# Fitting an antibody Fv to a Micromonospora flavin reductase

This site on a Micromonospora flavin reductase poses a mixed chemical problem. Its helices present tyrosines and aliphatic side chains interspersed with glutamates, while the neighbouring loops are rich in arginine. An antibody must cover the nonpolar surface while accommodating both kinds of charge. None of these antibodies has been made or assayed; all structures and binding effects are predictions.

Target sequence: MSRASRPHLPMRPLWRCRRCGAEWPCQPARLALLVEYRADRTALLIYLSTLMAEAGEQLSQLNGHAAPERLTERFLSWARAR

Starting Fv: VH: QVQLQESGPGLVKPSETLSLTCTVSGFSIKDYDIHWVRQAPGKGLEWLGVIDYEGDAYYNTPFTSRLTISVDTSKNQFSLKLSSVTAADTAVYYCARSLLLSLSHWGQGTLVTVSS VL: EIVLTQSPDFQSVTPKEKVTITCRASQSVGVDLHWYQQKPDQSPKLLIKHAITLQSGIPSRFSGSGSGTDFTLTINSLEAEDAATYYCQQSYDDPWTFGQGTKLEIK

This is the structural model for those sequences.
């Protein structure tokens, strides 16, 4: 069954989840990251900002250099509101 | 308390099958992956493979023909079988868990010696 | 397969000195690079995850830096208990791989 028990890792360069196929970070990946970084939200936001920059570059190249929309919402907003 | 504990025979004869068990407690096996890593005496760490609680396993390429990793969810046990062993398979064998990317908790390791 | 090369293989160090260990990846691993400490006859212990994040319970004298292909583990003021072998490990792509290790001994 679908669960957070298995790593929901990004498939680069598309940044879809290798397990569930949703845009990464998928909901299970978000929950796993919140658990892993429960003691240090600043470290989580730094890590996610790094991933967002990588994903933005890769997704832009796939879409004719058009900037992907809503990257901050996708990668960061859910970690701030925890 | 998160615990992982490897067990199995310490001595295996060449050409036979090495069989190990990792018994886990203190966490839900539905939420984590279990990895197997080995270390030959005086050498570095070698990743063997990973399994989830549904039994989906992925093996490092050199081991795909000899290695089987499995799970018994009723016993909170993960198993490793390595067939056709040689002296090169002598190592300390570890199980470790990951939530996403890092191996945060490790068992104590069990030494397996392959000797005639 | 991504090869991780550590430097140095071995270092004899004086207590209270700063120690730097490097890990170089054969291709970019982003920040998916982790550091482990292994003392004799013990299992590895996670020190640093995702290049820079100190694992809970690890002393603040340990720090990590880097991204892409070049990574560094630093021990700011070495203590005798830090004598161990240190490994980097990447989780960017399958198979997961470890560096060959760096052994630190006390002078």
């Amino acid at each position: 069954m679908s669960r957070a028990s298995r790593p929901h890792l990004p498939m680069r360069p598309l940044w879809r989840c290798r397990r569930c196929g949703a845009e990464w970070p998928c909901q299970p990946a978000r929950l796993a990251l919140l658990v892993e970084y429960r003691a240090d939200r600043t470290a989580l936001l730094i890590y996610l900002s790094t991933l967002m920059a990588e994903a933005g570059e890769q997704l832009s190249q796939l879409n004719g250099h058009a900037a992907p929309e809503r990257l901050t919402e996708r990668f960061l907003s859910w970690a701030r509101a925890r | 308390q998160v615990q992982l504990q490897e067990s199995g025979p310490g001595l295996v004869k060449p050409s036979e099958t090495l069989s190990l068990t990792c018994t886990v407690s203190g966490f839900s096996i539905k939420d984590y992956d279990i990895h197997w890593v080995r270390q030959a005496p005086g050498k570095g760490l070698e990743w063997l493979g990973v399994i989830d609680y549904e039994g989906d396993a992925y093996y490092n390429t050199p081991f795909t023909s000899r290695l089987t990793i499995s799970v018994d969810t009723s016993k909170n046990q993960f198993s490793l079988k390595l067939s056709s062993v040689t002296a090169a398979d002598t190592a300390v064998y570890y199980c470790a868990r990951s939530l996403l990317l890092s191996l945060s908790h490790w068992g104590q390791g069990t030494l397996v010696t392959v000797s005639s | 397969e991504i090869v991780l090369t550590q430097s140095p293989d071995f270092q004899s160090v004086t207590p209270k000195e700063k120690v730097t260990i490097t890990c170089r990846a054969s291709q970019s691993v982003g920040v998916d690079l982790h550091w482990y400490q292994q003392k004799p006859d013990q299992s590895p212990k996670l020190l640093i995850k995702h290049a820079i994040t100190l694992q809970s319970g690890i002393p603040s004298r340990f720090s990590g830096s880097g991204s892409g292909t070049d990574f560094t583990l630093t021990i700011n003021s070495l203590e005798a208990e830090d004598a161990a072998t240190y490994y980097c490990q990447q989780s960017y792509d399958d198979p997961w791989t470890f560096g060959q290790g760096t052994k630190l001994e006390i002078k």

Numbering runs sequentially along each chain, with antibody residues marked VH or VL. Each candidate is compared with the baseline, the best design so far.

## VH Ser102→Lys

This change is predicted to leave binding about the same. Serine hydrogen-bonds to target Glu36, whereas lysine lies against it and forms a salt bridge. The cost of desolvating and ordering lysine may cancel the benefit of pairing charges. Serine stays.

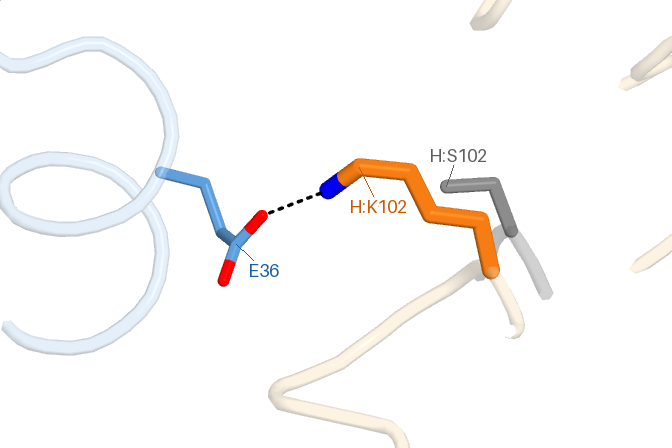
VH Ser102→Lys beside target Glu36, with the old side chain gray, the new one orange and target residues blue. Dashes in these pictures mark polar contacts in a single prediction; the discussion ignores those that don't recur across predictions.

## VL Lys49→His

Histidine here is predicted to weaken binding, so lysine remains. This framework lysine touches target Glu36 and Tyr37, forming both a salt bridge and a hydrogen bond to the backbone of Glu36. The candidate cannot be placed reliably, but a shorter, mostly neutral histidine would plausibly lose the charge pairing.

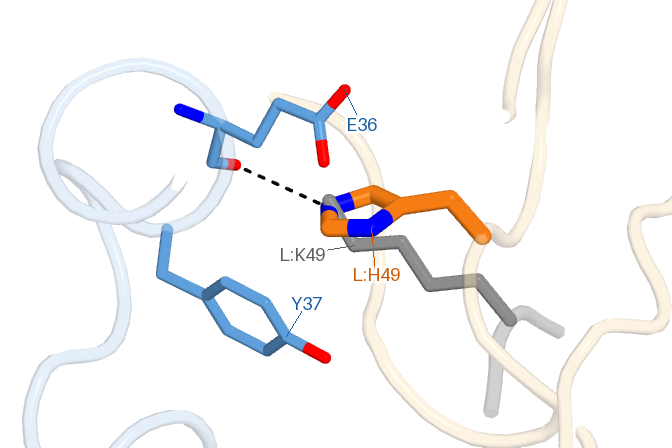
VL Lys49→His with target Glu36 and Tyr37.

## VL Thr53→Val

Predicted binding hardly moves, and threonine is retained. The similarly shaped valine preserves contact with target Tyr37 and adds target Ala43, suggesting that neither the hydroxyl nor the extra contact matters much.

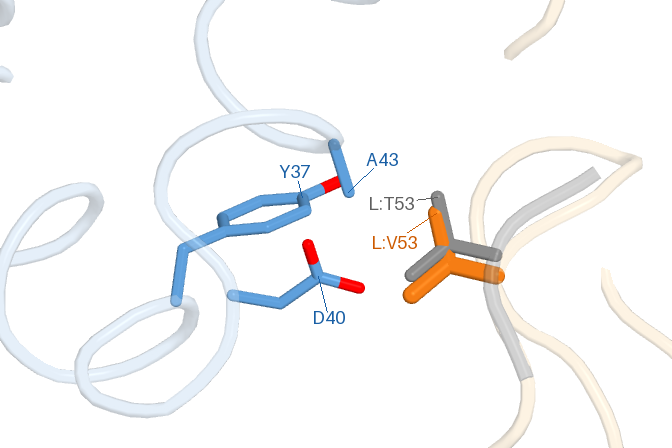
VL Thr53→Val near target Tyr37, Asp40 and Ala43.

## VH Glu54→His

The candidate is predicted to bind much like the baseline and is set aside. A salt bridge to target Arg19 becomes a packing contact. Meanwhile, VH Tyr53 gains a hydrogen bond to target His8 and VH Tyr58 meets target Pro7, perhaps compensating.

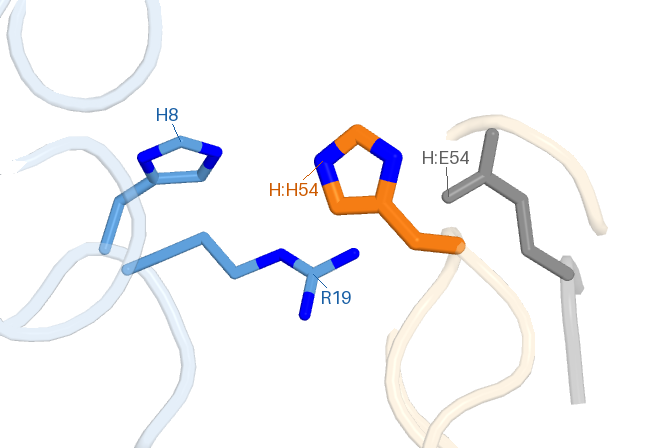
VH Glu54→His with target His8 and Arg19, the old binder overlaid on the new pose.

## VL Asp32→Glu

Lengthening this acid is predicted to strengthen binding, and glutamate enters the baseline. Aspartate forms a salt bridge with target Arg12 and a hydrogen bond to target Tyr47. Glutamate gives up the bridge, keeps the hydrogen bond and rests against the tyrosine. Its extra methylene may allow a closer fit to that ring.

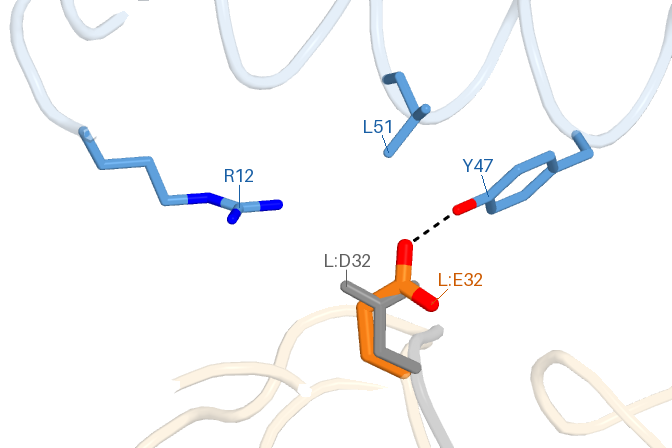
VL Asp32→Glu among target Arg12, Tyr47 and Leu51.

## VH Leu100→Ala

Trimming this side chain has little predicted effect on binding, so leucine stays. Leucine covers target Leu9, Ala32 and Leu33, while alanine touches target Glu36 instead. The contacts do not explain why losing that nonpolar cover is tolerated.

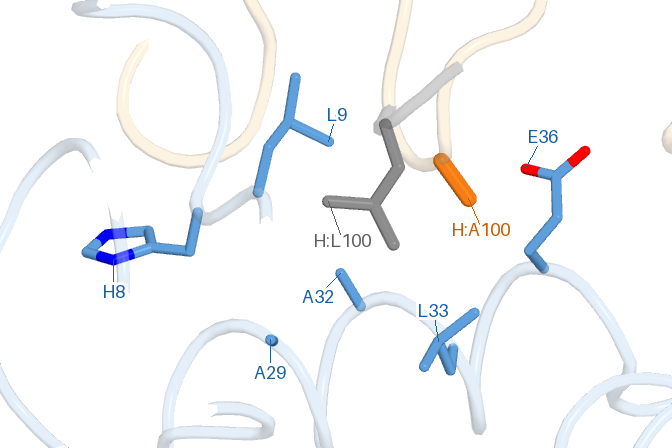
VH Leu100→Ala with target Leu9, Ala32, Leu33 and Glu36.

## VH Tyr58→Asp

Aspartate is predicted to strengthen binding and is carried forward. Tyrosine leans on target Ala4, whereas aspartate only grazes target Ser2, Arg3 and Ser5, and VL Tyr92 loses a hydrogen bond to target Arg12. Direct contacts hardly account for the gain; a negative charge may simply suit this arginine-rich segment.

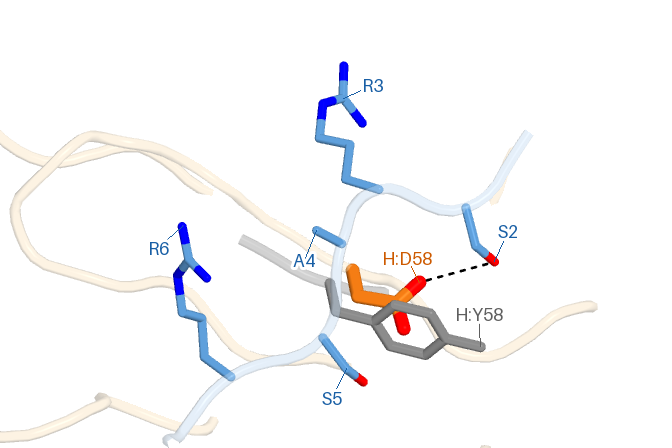
VH Tyr58→Asp beside target residues Ser2 through Arg6.

## VH Ala57→Trp

Binding is predicted to be essentially unchanged, and alanine remains. Tryptophan turns a glancing contact with target Arg3 into a fuller one, and VH Leu100 picks up target Leu9. Covering a potentially mobile chain end may offer little.

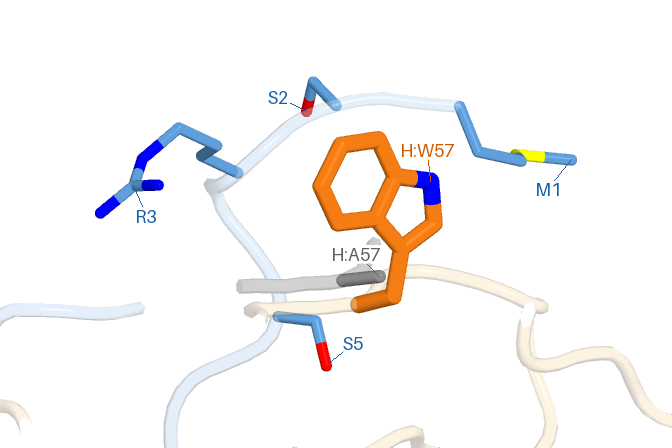
VH Ala57→Trp near target Met1, Ser2, Arg3 and Ser5.

## VL Val31→Met

This change is predicted to weaken binding and is dropped. Both side chains sit against target Tyr47 and Thr50, and VL Tyr92 even regains its hydrogen bond to target Arg12. The contacts leave the loss unexplained, although compact valine may fit at less conformational cost than flexible methionine.

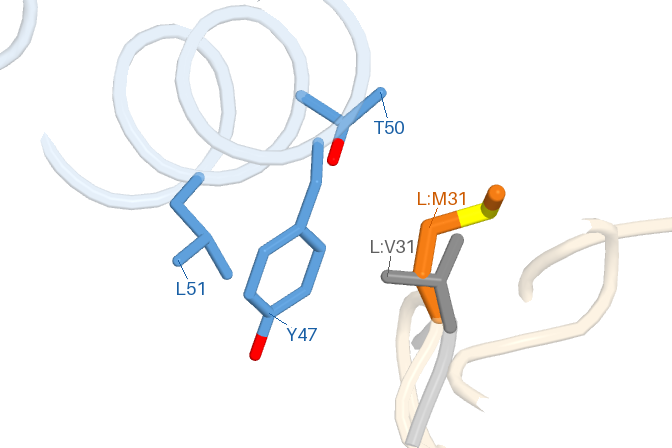
VL Val31→Met with target Tyr47, Thr50 and Leu51.

## VL Tyr92→Asp

Aspartate here is predicted to weaken binding greatly, so tyrosine stays. Tyrosine lies against target Arg12 and hydrogen-bonds to target Glu54; aspartate holds no lasting contact. It probably lacks the reach and broad surface that let an aromatic ring engage arginine.

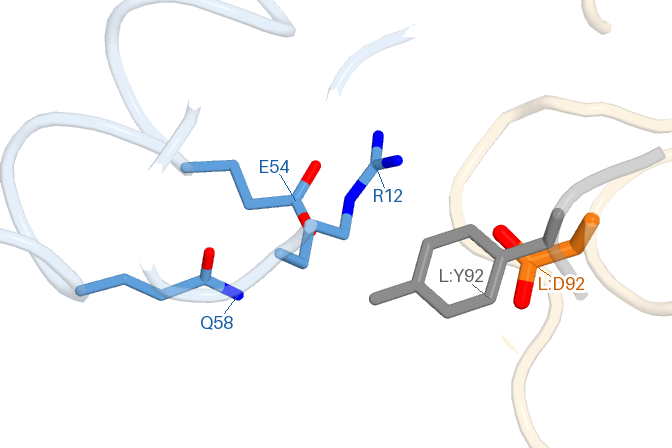
VL Tyr92→Asp with target Arg12, Glu54 and Gln58.

## VL Val31→Leu + VL Glu32→Ser

Together, these changes are predicted to weaken binding severely, and neither is kept. In the baseline, valine contacts target Tyr47 and Thr50, while glutamate touches and hydrogen-bonds to that same tyrosine. No dependable bound structure emerges for the candidate. A disrupted fit around target Tyr47 is plausible, but neither change can be blamed individually.

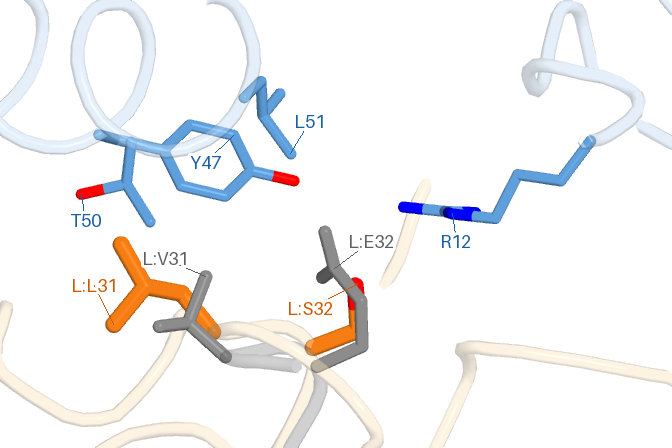
VL Val31→Leu + VL Glu32→Ser near target Arg12, Tyr47, Thr50 and Leu51.

## VH Val50→Gln

No appreciable shift in binding is predicted, leaving valine in place. Valine has no persistent target partner. Glutamine reaches target Arg6, and VH Asp56 gains a hydrogen bond to target Ser5, but desolvating the amide may offset these additions.

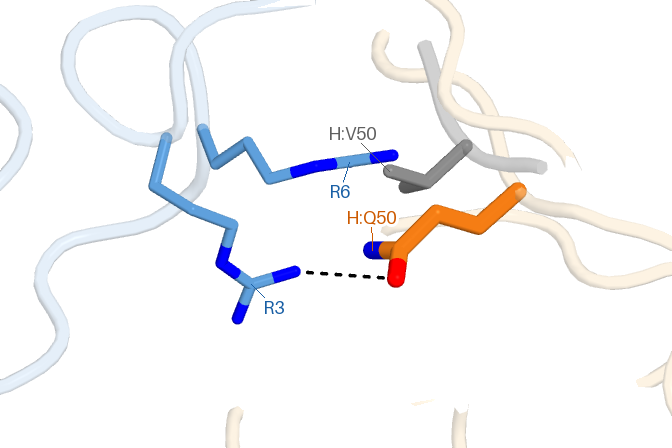
VH Val50→Gln with target Arg3 and Arg6.

## VH Ala57→Gln

Predicted binding again stays level, and the baseline stands. Alanine brushes target Arg3, and glutamine only skims target Ser2 and Arg3. New contacts from VH Asp58 to target Arg3 and from VH Leu100 to target Leu9 bring no evident benefit. As with tryptophan, added size seems unrewarded.

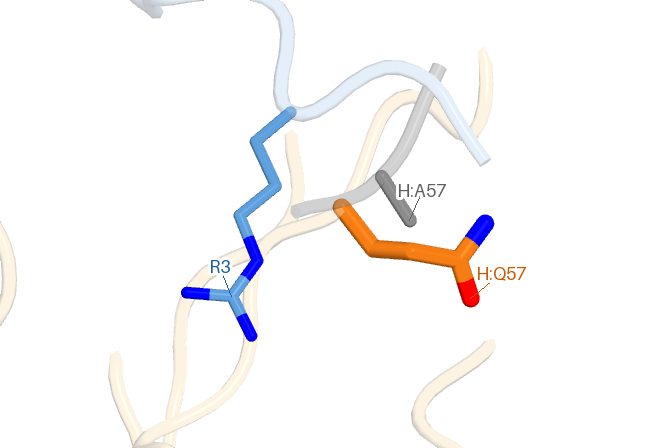
VH Ala57→Gln beside target Arg3.

## VL His50→Tyr

The larger ring is predicted to weaken binding sharply, so histidine is retained. Histidine nestles against target Tyr37 and Tyr47; tyrosine contacts both, plus target Glu36. Elsewhere, VH Ser102 gains a hydrogen bond to target Glu36, and VL Thr53 meets target Ala43. However, VL Glu32 loses its packing against target Tyr47, as does VL Lys49 against target Tyr37. The extra bulk may displace neighbours whose contacts matter more.

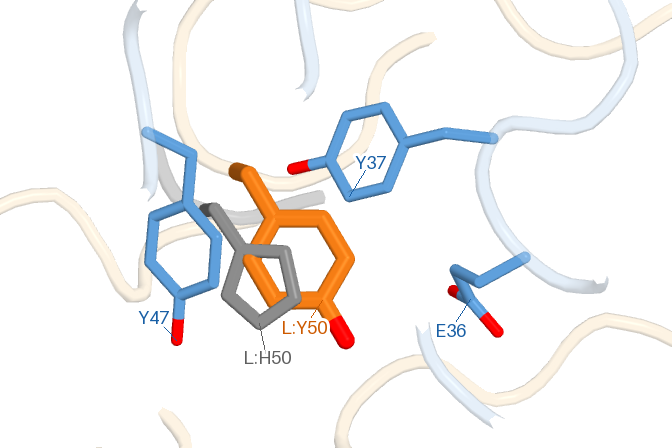
VL His50→Tyr among target Glu36, Tyr37 and Tyr47.

## VL Tyr92→Glu

This candidate is predicted to weaken binding by a wide margin and is discarded. Glutamate forms a salt bridge with target Arg12, replacing tyrosine's packing there and its hydrogen bond to target Glu54. Since both acids fare poorly, charge appears to be no substitute for the ring, and repulsion from target Glu54 may contribute.

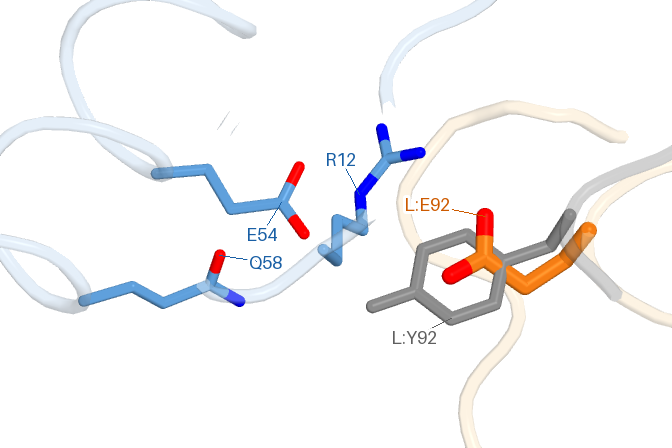
VL Tyr92→Glu with target Arg12, Glu54 and Gln58.

## VH Ala57→Ser + VL Gly30→Ser

The pair is predicted to strengthen binding, and both serines join the baseline. At VH position 57, a faint contact shifts from target Arg3 to Ser5. VL Ser30 hydrogen-bonds to target Glu54, where glycine had no stable contact, while VL Tyr92 loses its own bond to that glutamate. The new donor may be better placed, but the two changes' contributions cannot be separated.

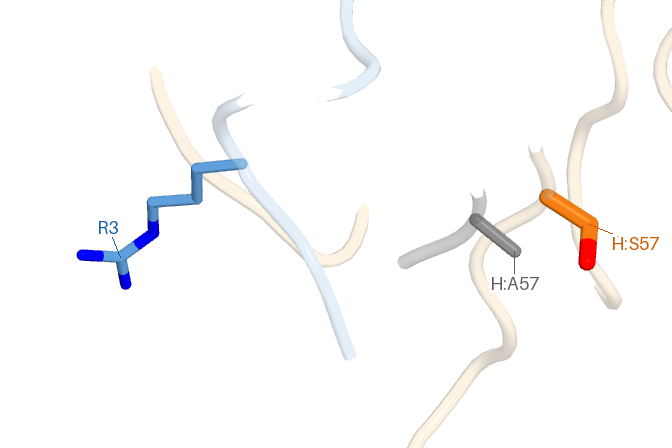
VH Ala57→Ser beside target Arg3.

## VH Leu101→Ser

The smaller residue is predicted to strengthen binding and is adopted. Leucine and serine both touch target Leu9, so the differences lie elsewhere. VH Leu100 gains contact with target His8, VL His50 hydrogen-bonds to target Tyr37, and VL Tyr92 makes a backbone hydrogen bond with target Arg18. Removing bulk may let the surrounding loops settle closer.

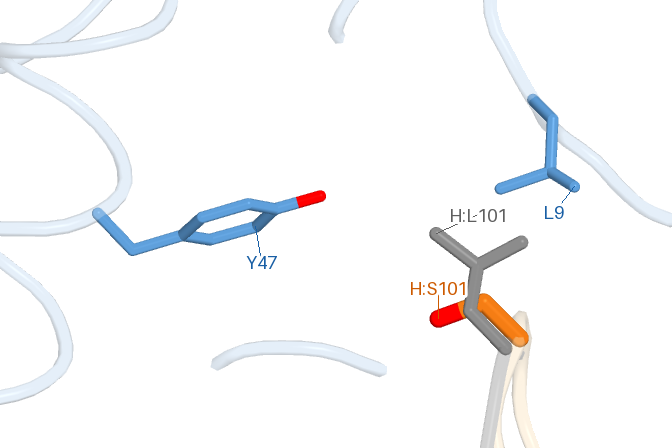
VH Leu101→Ser with target Leu9 and Tyr47.

## VH Ser101→Met

Methionine is predicted to weaken binding, so serine stays. Contact with target Leu9 persists and VH Asp58 reaches target Ala4, but VL His50 loses its hydrogen bond to target Tyr37. With leucine and methionine both behind serine, this position seems to suit a small or polar side chain.

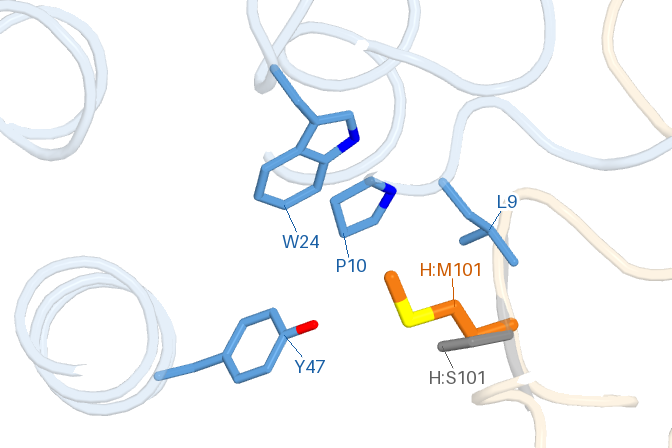
VH Ser101→Met near target Leu9, Pro10, Trp24 and Tyr47.

## The resulting design

The best design combines VH Ala57→Ser + Tyr58→Asp + Leu101→Ser with VL Gly30→Ser + Asp32→Glu. It is predicted to bind far more strongly than the starting Fv, and its interface is modelled with confidence.

Final Fv: VH: QVQLQESGPGLVKPSETLSLTCTVSGFSIKDYDIHWVRQAPGKGLEWLGVIDYEGDSDYNTPFTSRLTISVDTSKNQFSLKLSSVTAADTAVYYCARSLLSSLSHWGQGTLVTVSS VL: EIVLTQSPDFQSVTPKEKVTITCRASQSVSVELHWYQQKPDQSPKLLIKHAITLQSGIPSRFSGSGSGTDFTLTINSLEAEDAATYYCQQSYDDPWTFGQGTKLEIK

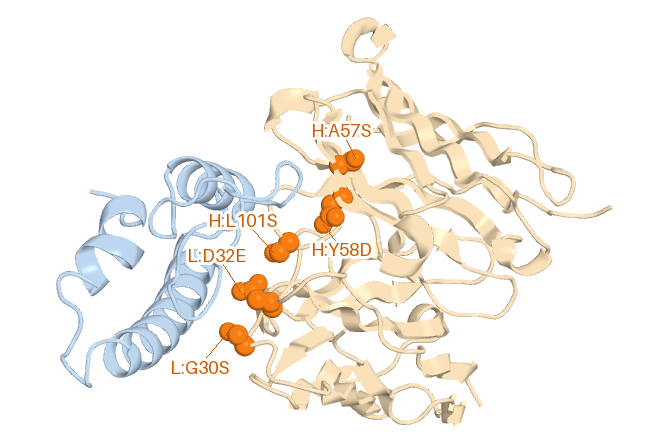
The whole final complex, with the target pale blue, the antibody pale orange and side chains that differ from the start as orange spheres.

## What this target wants from a binder

The predictions favor a closely fitted VL surface around target Tyr37 and Tyr47. That means compact Val31, Glu32 long enough to both touch and hydrogen-bond, and the modest ring of His50, with VL Lys49 pairing with target Glu36. They also favor aromatic VL Tyr92 against target Arg12. VL Ser30 offers a hydroxyl to target Glu54, though its benefit is seen only together with VH Ser57.

On VH, the predictions favor small Ser101 beside target Leu9 and aspartate over tyrosine at position 58. VH Leu99 and Leu100 cover nonpolar target surface, although the latter tolerates alanine. Acids meet the basic loops in the model: VH Asp52 and Glu54 pair with target Arg19, and VL Asp93 and Asp94 with target Arg18, with Asp94 also reaching target Arg6. Of those acids, only VH Glu54 is varied, and histidine serves about equally well.

The predictions argue against acids at VL 92, histidine at VL 49, and extra bulk at VL 31, VL 50 or VH 101. An added contact or salt bridge often brings no predicted gain, so each change is best judged together with what its neighbours gain or lose.